# A helical minibinder against an IclR-type helix-turn-helix domain

The target was a bacterial protein containing an IclR-type helix-turn-helix domain, a fold commonly used to recognize DNA.

Target sequence: MVKQQTLETLTRCRALLQVWQRIDAEFPLQYMLCLIEIAADEGLSLSDLATRTQMPLSTVSRIVGALSDHRPKGKSYGLIRVDISATERRRKELSLSPKGRALVGELGEIAPTISG

Starting binder, 73 residues: SREERRREKEKAERDFNWFSDLIGELQPELAKLRRKAAGGSKKAARIAAEEEETLRESFELRRKAREIIRRLS

Structure prediction before any mutation:
Amino acid sequence: MVKQQTLETLTRCRALLQVWQRIDAEFPLQYMLCLIEIAADEGLSLSDLATRTQMPLSTVSRIVGALSDHRPKGKSYGLIRVDISATERRRKELSLSPKGRALVGELGEIAPTISG
Amino acid sequence: SREERRREKEKAERDFNWFSDLIGELQPELAKLRRKAAGGSKKAARIAAEEEETLRESFELRRKAREIIRRLS
């Protein structure tokens, strides 16, 4: 039997999932995880992201390509921006695009941080 | 139009740079994974196969980007 507070949490979870579904009905979980890590720490490299998500570099690179504008097939999502570091010329720095920032803001409105 | 050609060329230039950098990052990682696979790691062998496929795709996409750049130069 599921407690009432758990039911309220699941309702917020459903709302969060529906935000992602509006982007793509089959938006992959790994893409969500990568976007969240970038949003939490803009400026990450591909290698940093791979370490944080525990994914192979090849997997992360395909996801970042799809989230930006380097998808081999299909339409890219345009949720992140990839820049070359001003201080490390070969380092890519990952950040949110304006569309990505709007999405993350919407997620934050549904599930605000709970102080412990 | 001239603006459309400029945008297409700029996109191809970004793609060329993206896949060139990715190839440079994947090759040393693949070499490490192949050493682990030779030592018996089945997980490393599986990941290496995935990275080999990604590497092949990256070379192809870089080649396509280079051709677009040449055509529009």
């Amino acid at each position: 039997m599921v407690k009432q507070q758990t039911l309220e949490t699941l309702t917020r979870c459903r709302a969060l999932l529906q935000v992602w579904q509006r982007i793509d009905a089959e938006f992959p979980l790994q893409y969500m995880l990568c976007l969240i890590e970038i949003a939490a720490d803009e400026g990450l490299s591909l290698s940093d992201l791979a370490t944080r998500t525990q994914m192979p570099l090849s997997t992360v690179s395909r996801i970042v390509g799809a989230l930006s504008d380097h998808r081999p097939k299909g339409k890219s999502y345009g949720l992140i921006r990839v820049d070359i570091s001003a201080t490390e010329r070969r380092r890519k720095e990952l950040s949110l695009s304006p569309k990505g920032r709007a999405l993350v803001g919407e997620l934050g409105e549904i599930a605000p941080t709970i102080s412990g | 139009s001239r603006e459309e050609r400029r945008r297409e060329k700029e996109k191809a230039e970004r793609d060329f740079n993206w896949f060139s950098d990715l190839i440079g990052e994947l090759q040393p990682e693949l070499a490490k994974l192949r050493r682990k696979a030779a030592g018996g790691s089945k997980k490393a062998a599986r990941i290496a196969a995935e990275e080999e496929e990604t590497l092949r795709e990256s070379f192809e996409l870089r080649r396509k980007a280079r051709e677009i750049i040449r055509r529009l130069s």

The target's site combined nonpolar residues (Leu46, Leu57, Val64, Val82), a polar helical face (Ser58, Ser61, Arg62), a loop (Asp69, His70, Pro72) and a strand bearing Lys92. Two binder helices lay against it. All structures and binding effects described here were computed, and none of the binders was made or assayed.

Each mutant carried one or more swaps in the binder and was compared with the baseline, the best design up to that point.

## The loop edge and the leucine surface

The mutant p.Asp15Pro/p.Glu25Arg changed helix 1, where Asp15 hydrogen-bonded to target His70 and Glu25 grazed target Leu46 and Leu57. Predicted binding was reduced. The model could not place the binder reliably. Proline may have disturbed the helix, although the two effects were not separated.

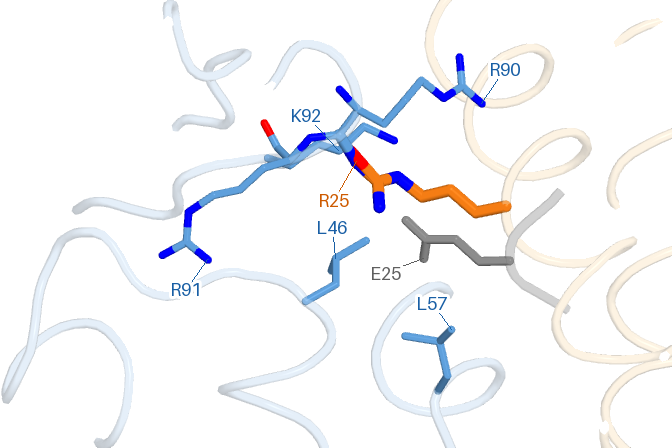
The swap p.Glu25Arg (old side chain gray, new orange) is shown with target Leu46, Leu57 and Arg90 to Lys92 (blue). Dashes in these pictures mark polar contacts in a single prediction; a bond that most other predictions lack is treated as absent in the text.

In p.Asp15Arg/p.Glu53Ala, the partner of target His70 was replaced together with Glu53, a helix 2 residue with no persistent target contact. This mutant came out behind in the prediction. No dependable complex emerged, and loss of the Asp15 hydrogen bond was a plausible cause.

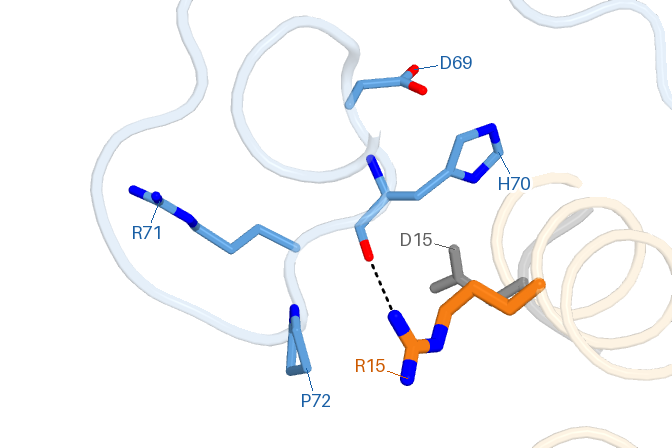
The swap p.Asp15Arg is shown with target Asp69, His70, Arg71 and Pro72.

The mutant p.Glu25Phe/p.Glu53Tyr put rings in place of the glutamate beside target Leu46 and Leu57 and the unengaged one on helix 2. Predicted binding was essentially unchanged, and the starting design remained the baseline. Phe25 lay against both leucines and Tyr53 against target Arg62, while binder Trp18 exchanged target Leu46 for Gly65. The added contacts brought no evident benefit.

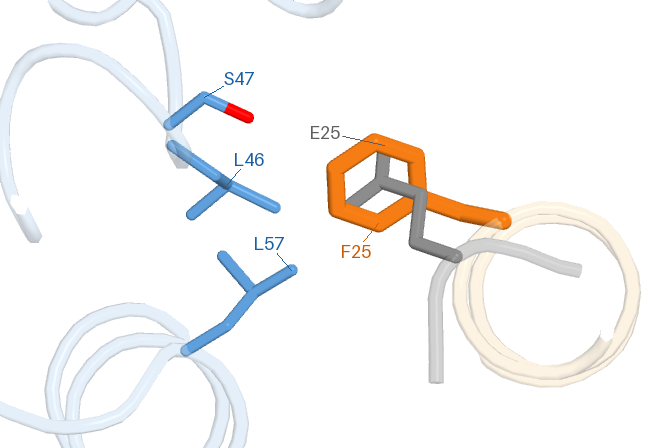
The swap p.Glu25Phe appears beside target Leu46, Ser47 and Leu57.

The mutant p.Asp15Leu/p.Trp18Asn/p.Thr54Gln altered both helices. Asp15 had bonded to target His70, Trp18 had nestled among target Leu46, Val64, His70, Val82 and Lys92, and Thr54 had touched target Ser58 and hydrogen-bonded to Arg62. Predicted affinity fell. The binding mode became uncertain, perhaps because asparagine could not cover the surface that the large indole ring had occupied.

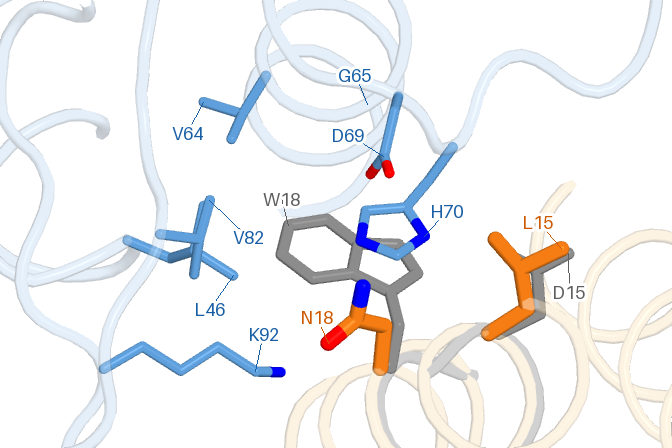
The swaps p.Trp18Asn/p.Asp15Leu are overlaid on the baseline pose, near target Leu46, Val64, His70 and Val82.

## Helix 1 along target Lys92, Leu46 and Leu57

In p.Asp21Tyr/p.Glu29Asp, the outgoing Asp21 had formed a salt bridge with target Lys92, and Glu29 had rested on target Leu57. Predicted affinity rose sharply, and this mutant became the baseline. Tyr21 hydrogen-bonded to the backbone of target Leu46 and contacted that residue, Arg90, Arg91 and Lys92. Asp29 stayed on target Leu57, while binder Trp18 lost target Leu46. A broad ring with a polar tip probably suited this surface better than a short acid, although the shorter side chain at 29 may also have helped.

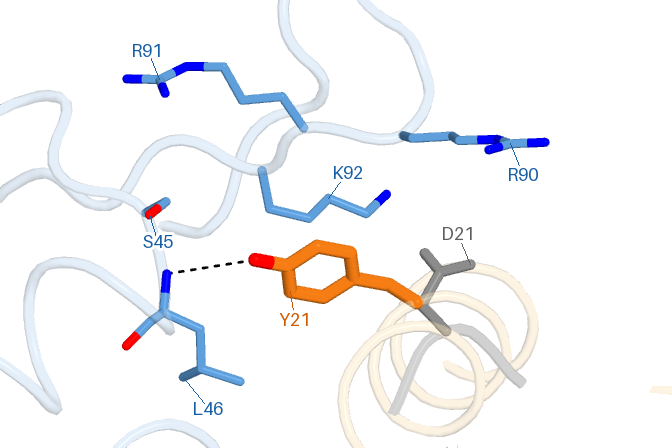
The swap p.Asp21Tyr is drawn with target Ser45, Leu46 and Arg90 to Lys92.

The mutant p.Arg14Met/p.Leu26Gly/p.Asp29Glu replaced an arginine paired with target Asp69, a leucine lying on target Leu57 and Ser58, and the aspartate beside target Leu57. It was less likely to bind, by the model. Met14 met target His70, Gly26 scarcely reached target Leu57, and Glu29 still touched it. The lost salt bridge, the lost packing and glycine's flexibility could each have contributed.

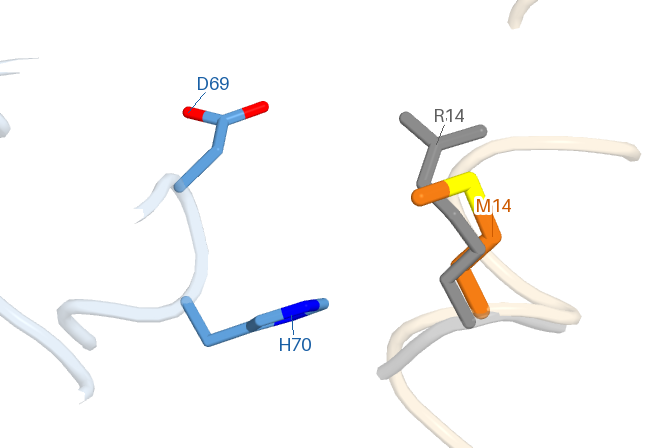
The swap p.Arg14Met appears with target Asp69 and His70.

The single swap p.Leu26Glu changed only the side chain covering target Leu57 and Ser58. Predicted binding was reduced. Glu26 made just glancing contact with target Leu57 and Ser61, suggesting that this position needed nonpolar bulk, which neither glutamate nor glycine supplied.

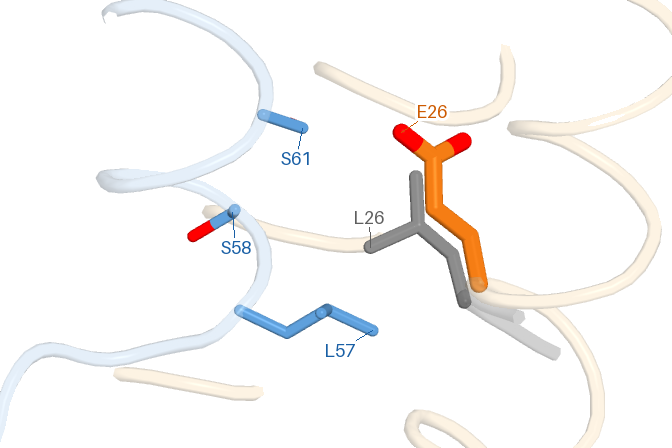
The swap p.Leu26Glu is shown with target Leu57, Ser58 and Ser61.

In p.Asp15Ala/p.Tyr21Glu, the swaps fell on the partner of target His70 and on the ring spanning target Leu46 and Arg90 to Lys92. The mutant came out far behind in the prediction. It had no trustworthy placement, plausibly because alanine could not supply the hydrogen bond and glutamate could not replace the aromatic surface.

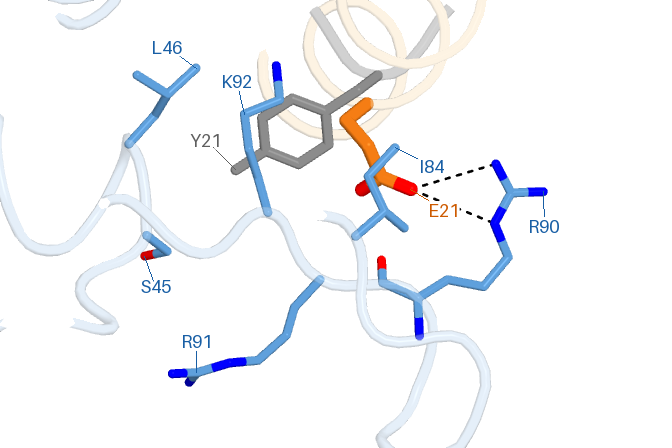
The swap p.Tyr21Glu is drawn near target Leu46, Ile84, Arg90 and Lys92.

The mutant p.Asn17His/p.Leu26Pro/p.Leu61Asp changed Asn17, which brushed target Lys92, Leu26, which covered target Leu57 and Ser58, and Leu61, which met target Pro72 from helix 2. Predicted affinity fell steeply. With no reliable complex to inspect, a proline-distorted helix and a charge facing nonpolar Pro72 remained possible explanations.

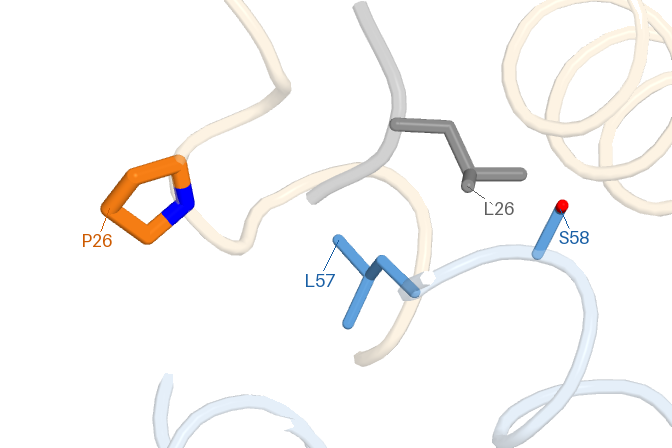
The swap p.Leu26Pro is overlaid on the baseline pose, beside target Leu57 and Ser58.

The swap p.Leu22Ala shortened a helix 1 residue that leaned on target Ser61. Predicted binding was improved, and Ala22 joined the baseline. The alanine only skimmed target Leu46 and Ser61, but binder Trp18 and Glu25 gained packing against target Leu46, and Tyr21 reached target Ile84. Removing bulk apparently let the neighbors settle more closely.

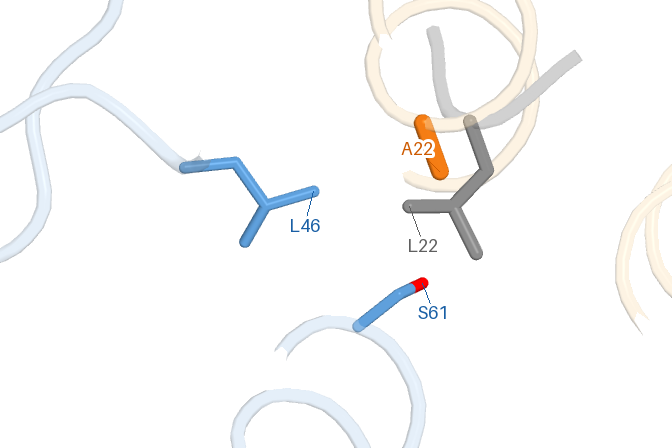
The swap p.Leu22Ala appears with target Leu46 and Ser61.

The mutant p.Asn17Arg/p.Asp29Glu lengthened Asn17, now at the fringe of target Ile84, and Asp29, which touched target Leu57. The prediction put it behind the baseline. Arg17 lay against Ile84 and Glu29 retained Leu57, so the contacts did not explain the loss.

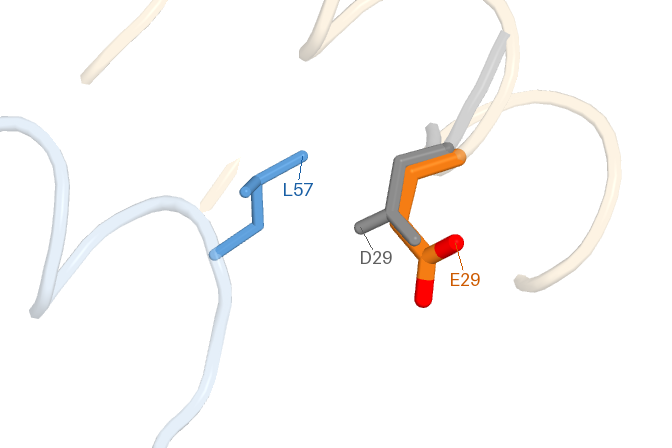
The swap p.Asp29Glu is shown beside target Leu57.

In p.Tyr21Ala/p.Glu53Arg, the outgoing tyrosine had contacted target Leu46, Ile84 and Lys92 and bonded to the Leu46 backbone, whereas Glu53 had only grazed target Arg62. Predicted binding was greatly reduced. Ala21 kept only target Lys92, Arg53 found no lasting partner, and binder Glu25 lost a hydrogen bond to target Ser47. The missing ring was the likeliest cause, consistent with the Glu21 mutant.

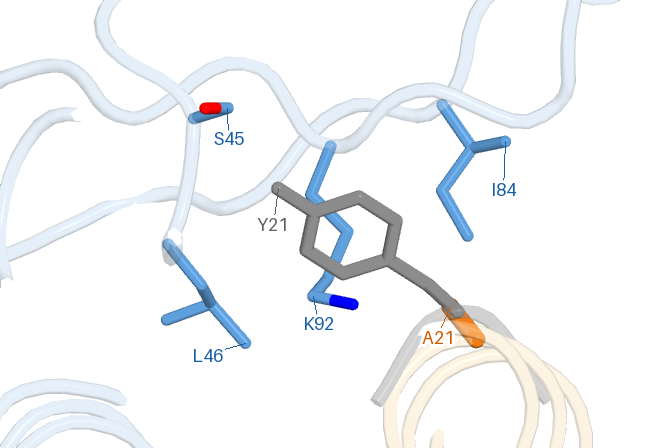
The swap p.Tyr21Ala is drawn with target Ser45, Leu46, Ile84 and Lys92.

## The polar rim around target Asp69 and Arg62

The mutant p.Asp15Glu/p.Asp29His replaced Asp15, which bonded to target His70 close to the like charge of Asp69, and Asp29, which rested on target Leu57. Predicted affinity fell a long way. His29 still met Leu57, but Glu15 hardly engaged the loop, and binder Lys11 lost its packing and backbone hydrogen bond with target Asp69. Side-chain length at 15 may therefore have mattered even with charge preserved, though His29 could have shared the blame.

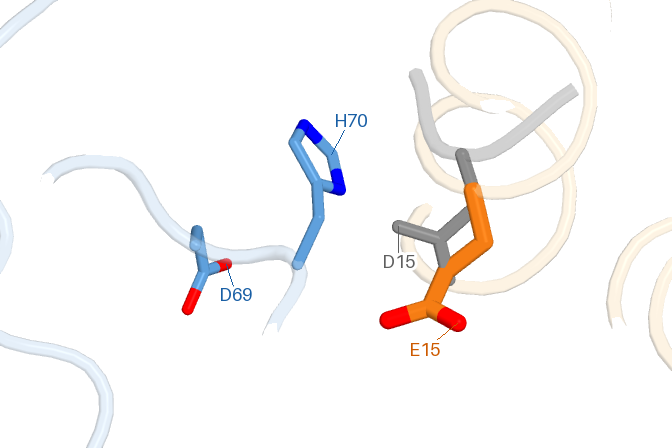
The swap p.Asp15Glu appears beside target Asp69 and His70.

The mutant p.Lys11Leu/p.Glu51Phe/p.Glu57Trp made three charged positions hydrophobic. Lys11 had bonded to the backbone of target Asp69, Glu51 had touched target Ser58, and Glu57 had formed a salt bridge with target Arg62. By the model, it was far less likely to bind. No convincing arrangement was found, possibly because the new side chains could not replace those polar links.

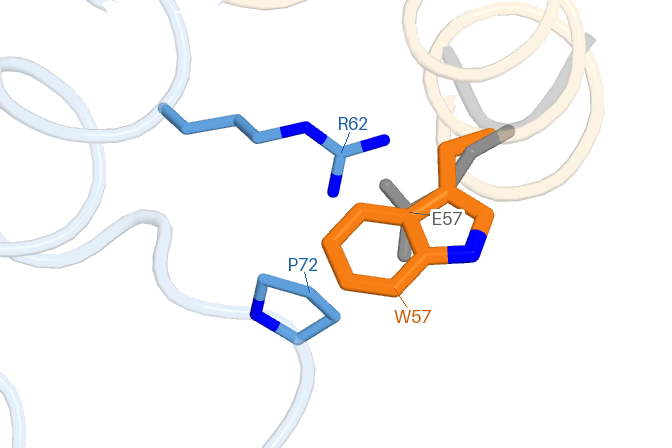
The swap p.Glu57Trp is overlaid on the baseline pose, with target Arg62 and Pro72.

In p.Asn17Asp/p.Glu51Thr/p.Leu61Ala, the old residues had respectively skimmed target Ile84, touched Ser58 and rested on Pro72. This mutant came out ahead in the prediction and became the baseline. Asp17 formed a salt bridge with target Lys92, Thr51 and Ala61 kept their predecessors' partners, and binder Phe19 gained target His70 and Pro72. The charge pair and closer fit at the loop may have outweighed the loss of Tyr21's contact with target Ile84 and Glu25's bond to target Ser47, but no one swap could be credited.

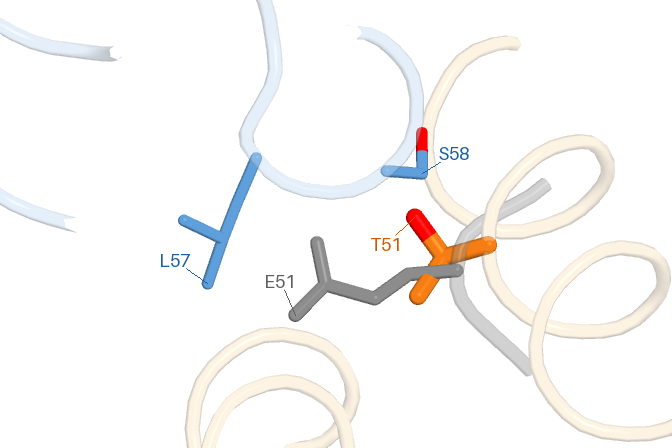
The swap p.Glu51Thr is shown with target Leu57 and Ser58.

## The target helix from Ser58 to Gly65

The mutant p.Trp18Glu/p.Thr54His replaced the indole among target Leu46, Val64, His70 and Val82, and the threonine that touched target Ser58 and hydrogen-bonded to Arg62. Predicted binding was severely reduced. The model settled on no clear complex, and a carboxylate was probably a poor match for the largely nonpolar tryptophan site.

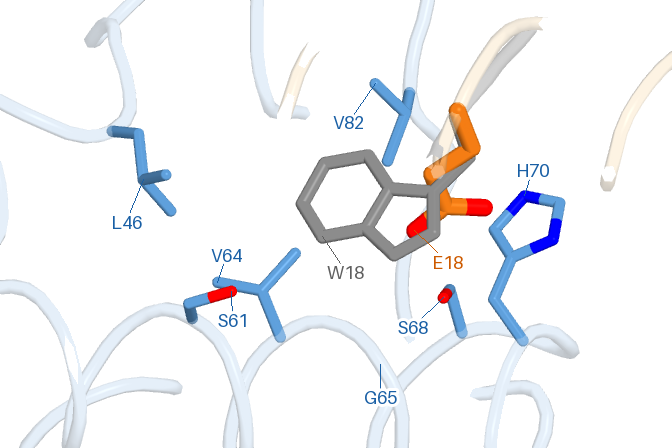
The swap p.Trp18Glu is overlaid on the baseline pose, near target Leu46, Val64, His70 and Val82.

On its own, p.Thr54His changed the same contact with target Ser58 and Arg62. Predicted binding was about the same, and the baseline kept threonine. His54 touched target Ser58, Ser61 and Arg62, and its hydrogen bond to Ser61 may have compensated for the one lost to Arg62. This pointed to p.Trp18Glu as the main liability in the preceding pair.

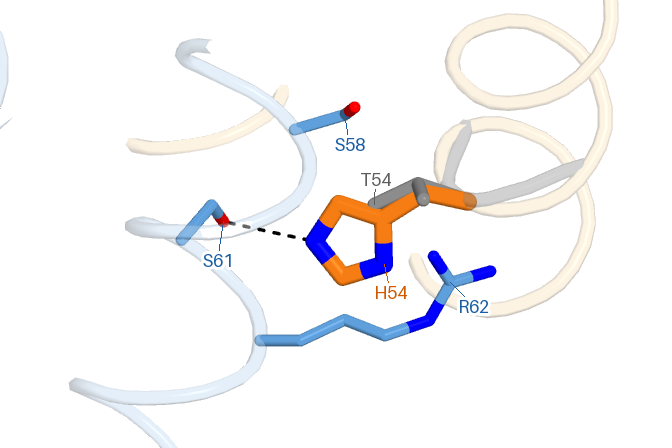
The swap p.Thr54His appears with target Ser58, Ser61 and Arg62.

The mutant p.Ile47Lys/p.Thr54Ile altered Ile47, which lay on target Pro56, and the threonine bonded to target Arg62. Predicted affinity fell. Lys47 scarcely met Pro56, and Ile54 contacted target Ser58 and Arg62 without a hydrogen bond. Either loss could have accounted for the result.

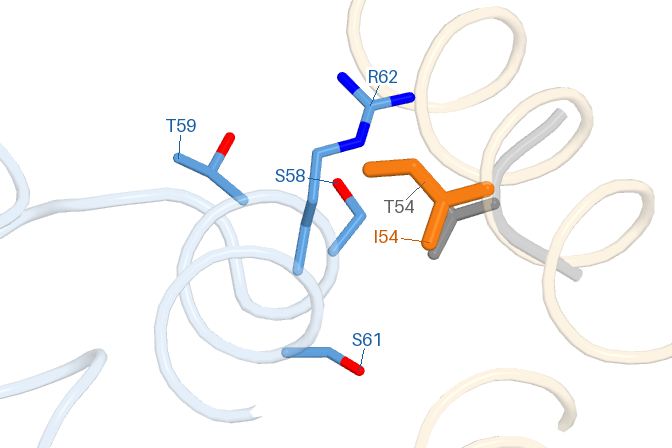
The swap p.Thr54Ile is drawn with target Ser58, Thr59, Ser61 and Arg62.

## The whole interface

The best design carried p.Asn17Asp/p.Asp21Tyr/p.Leu22Ala/p.Glu29Asp/p.Glu51Thr/p.Leu61Ala. It came out far ahead of the start in the prediction, with a confidently modelled interface.

Final sequence: SREERRREKEKAERDFDWFSYAIGELQPDLAKLRRKAAGGSKKAARIAAETEETLRESFEARRKAREIIRRLS

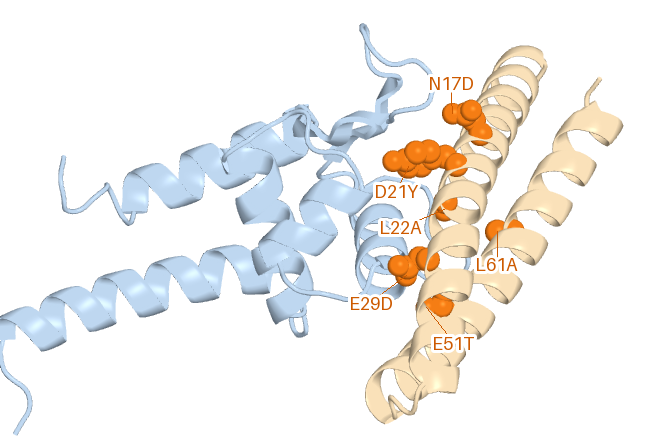
The final complex shows the target in pale blue, the binder in pale orange, and side chains differing from the start as orange spheres.

The predictions favored an aromatic center on binder helix 1, with Trp18 among target Leu46, Val64, His70 and Val82, and Tyr21 against target Leu46 and Lys92. Single swaps supported a small residue at binder position 22 and nonpolar bulk at 26.

Around this center, the favored design used Lys11 and Arg14 against target Asp69, Asp15 against target His70, Asp17 against target Lys92 and Glu57 against target Arg62. Binder Ile47 covered target Pro56, Phe19 and Ala61 met target Pro72, and short side chains sufficed at 29 and 51. These assignments were less certain because they rested on contacts and combined swaps. Binder position 54 accepted threonine or histidine, both able to hydrogen-bond.

The predictions disfavored mutants that removed the ring at 18 or 21, replaced Asp15, put proline or glycine at the helix 1 positions tried, or made the charged rim hydrophobic.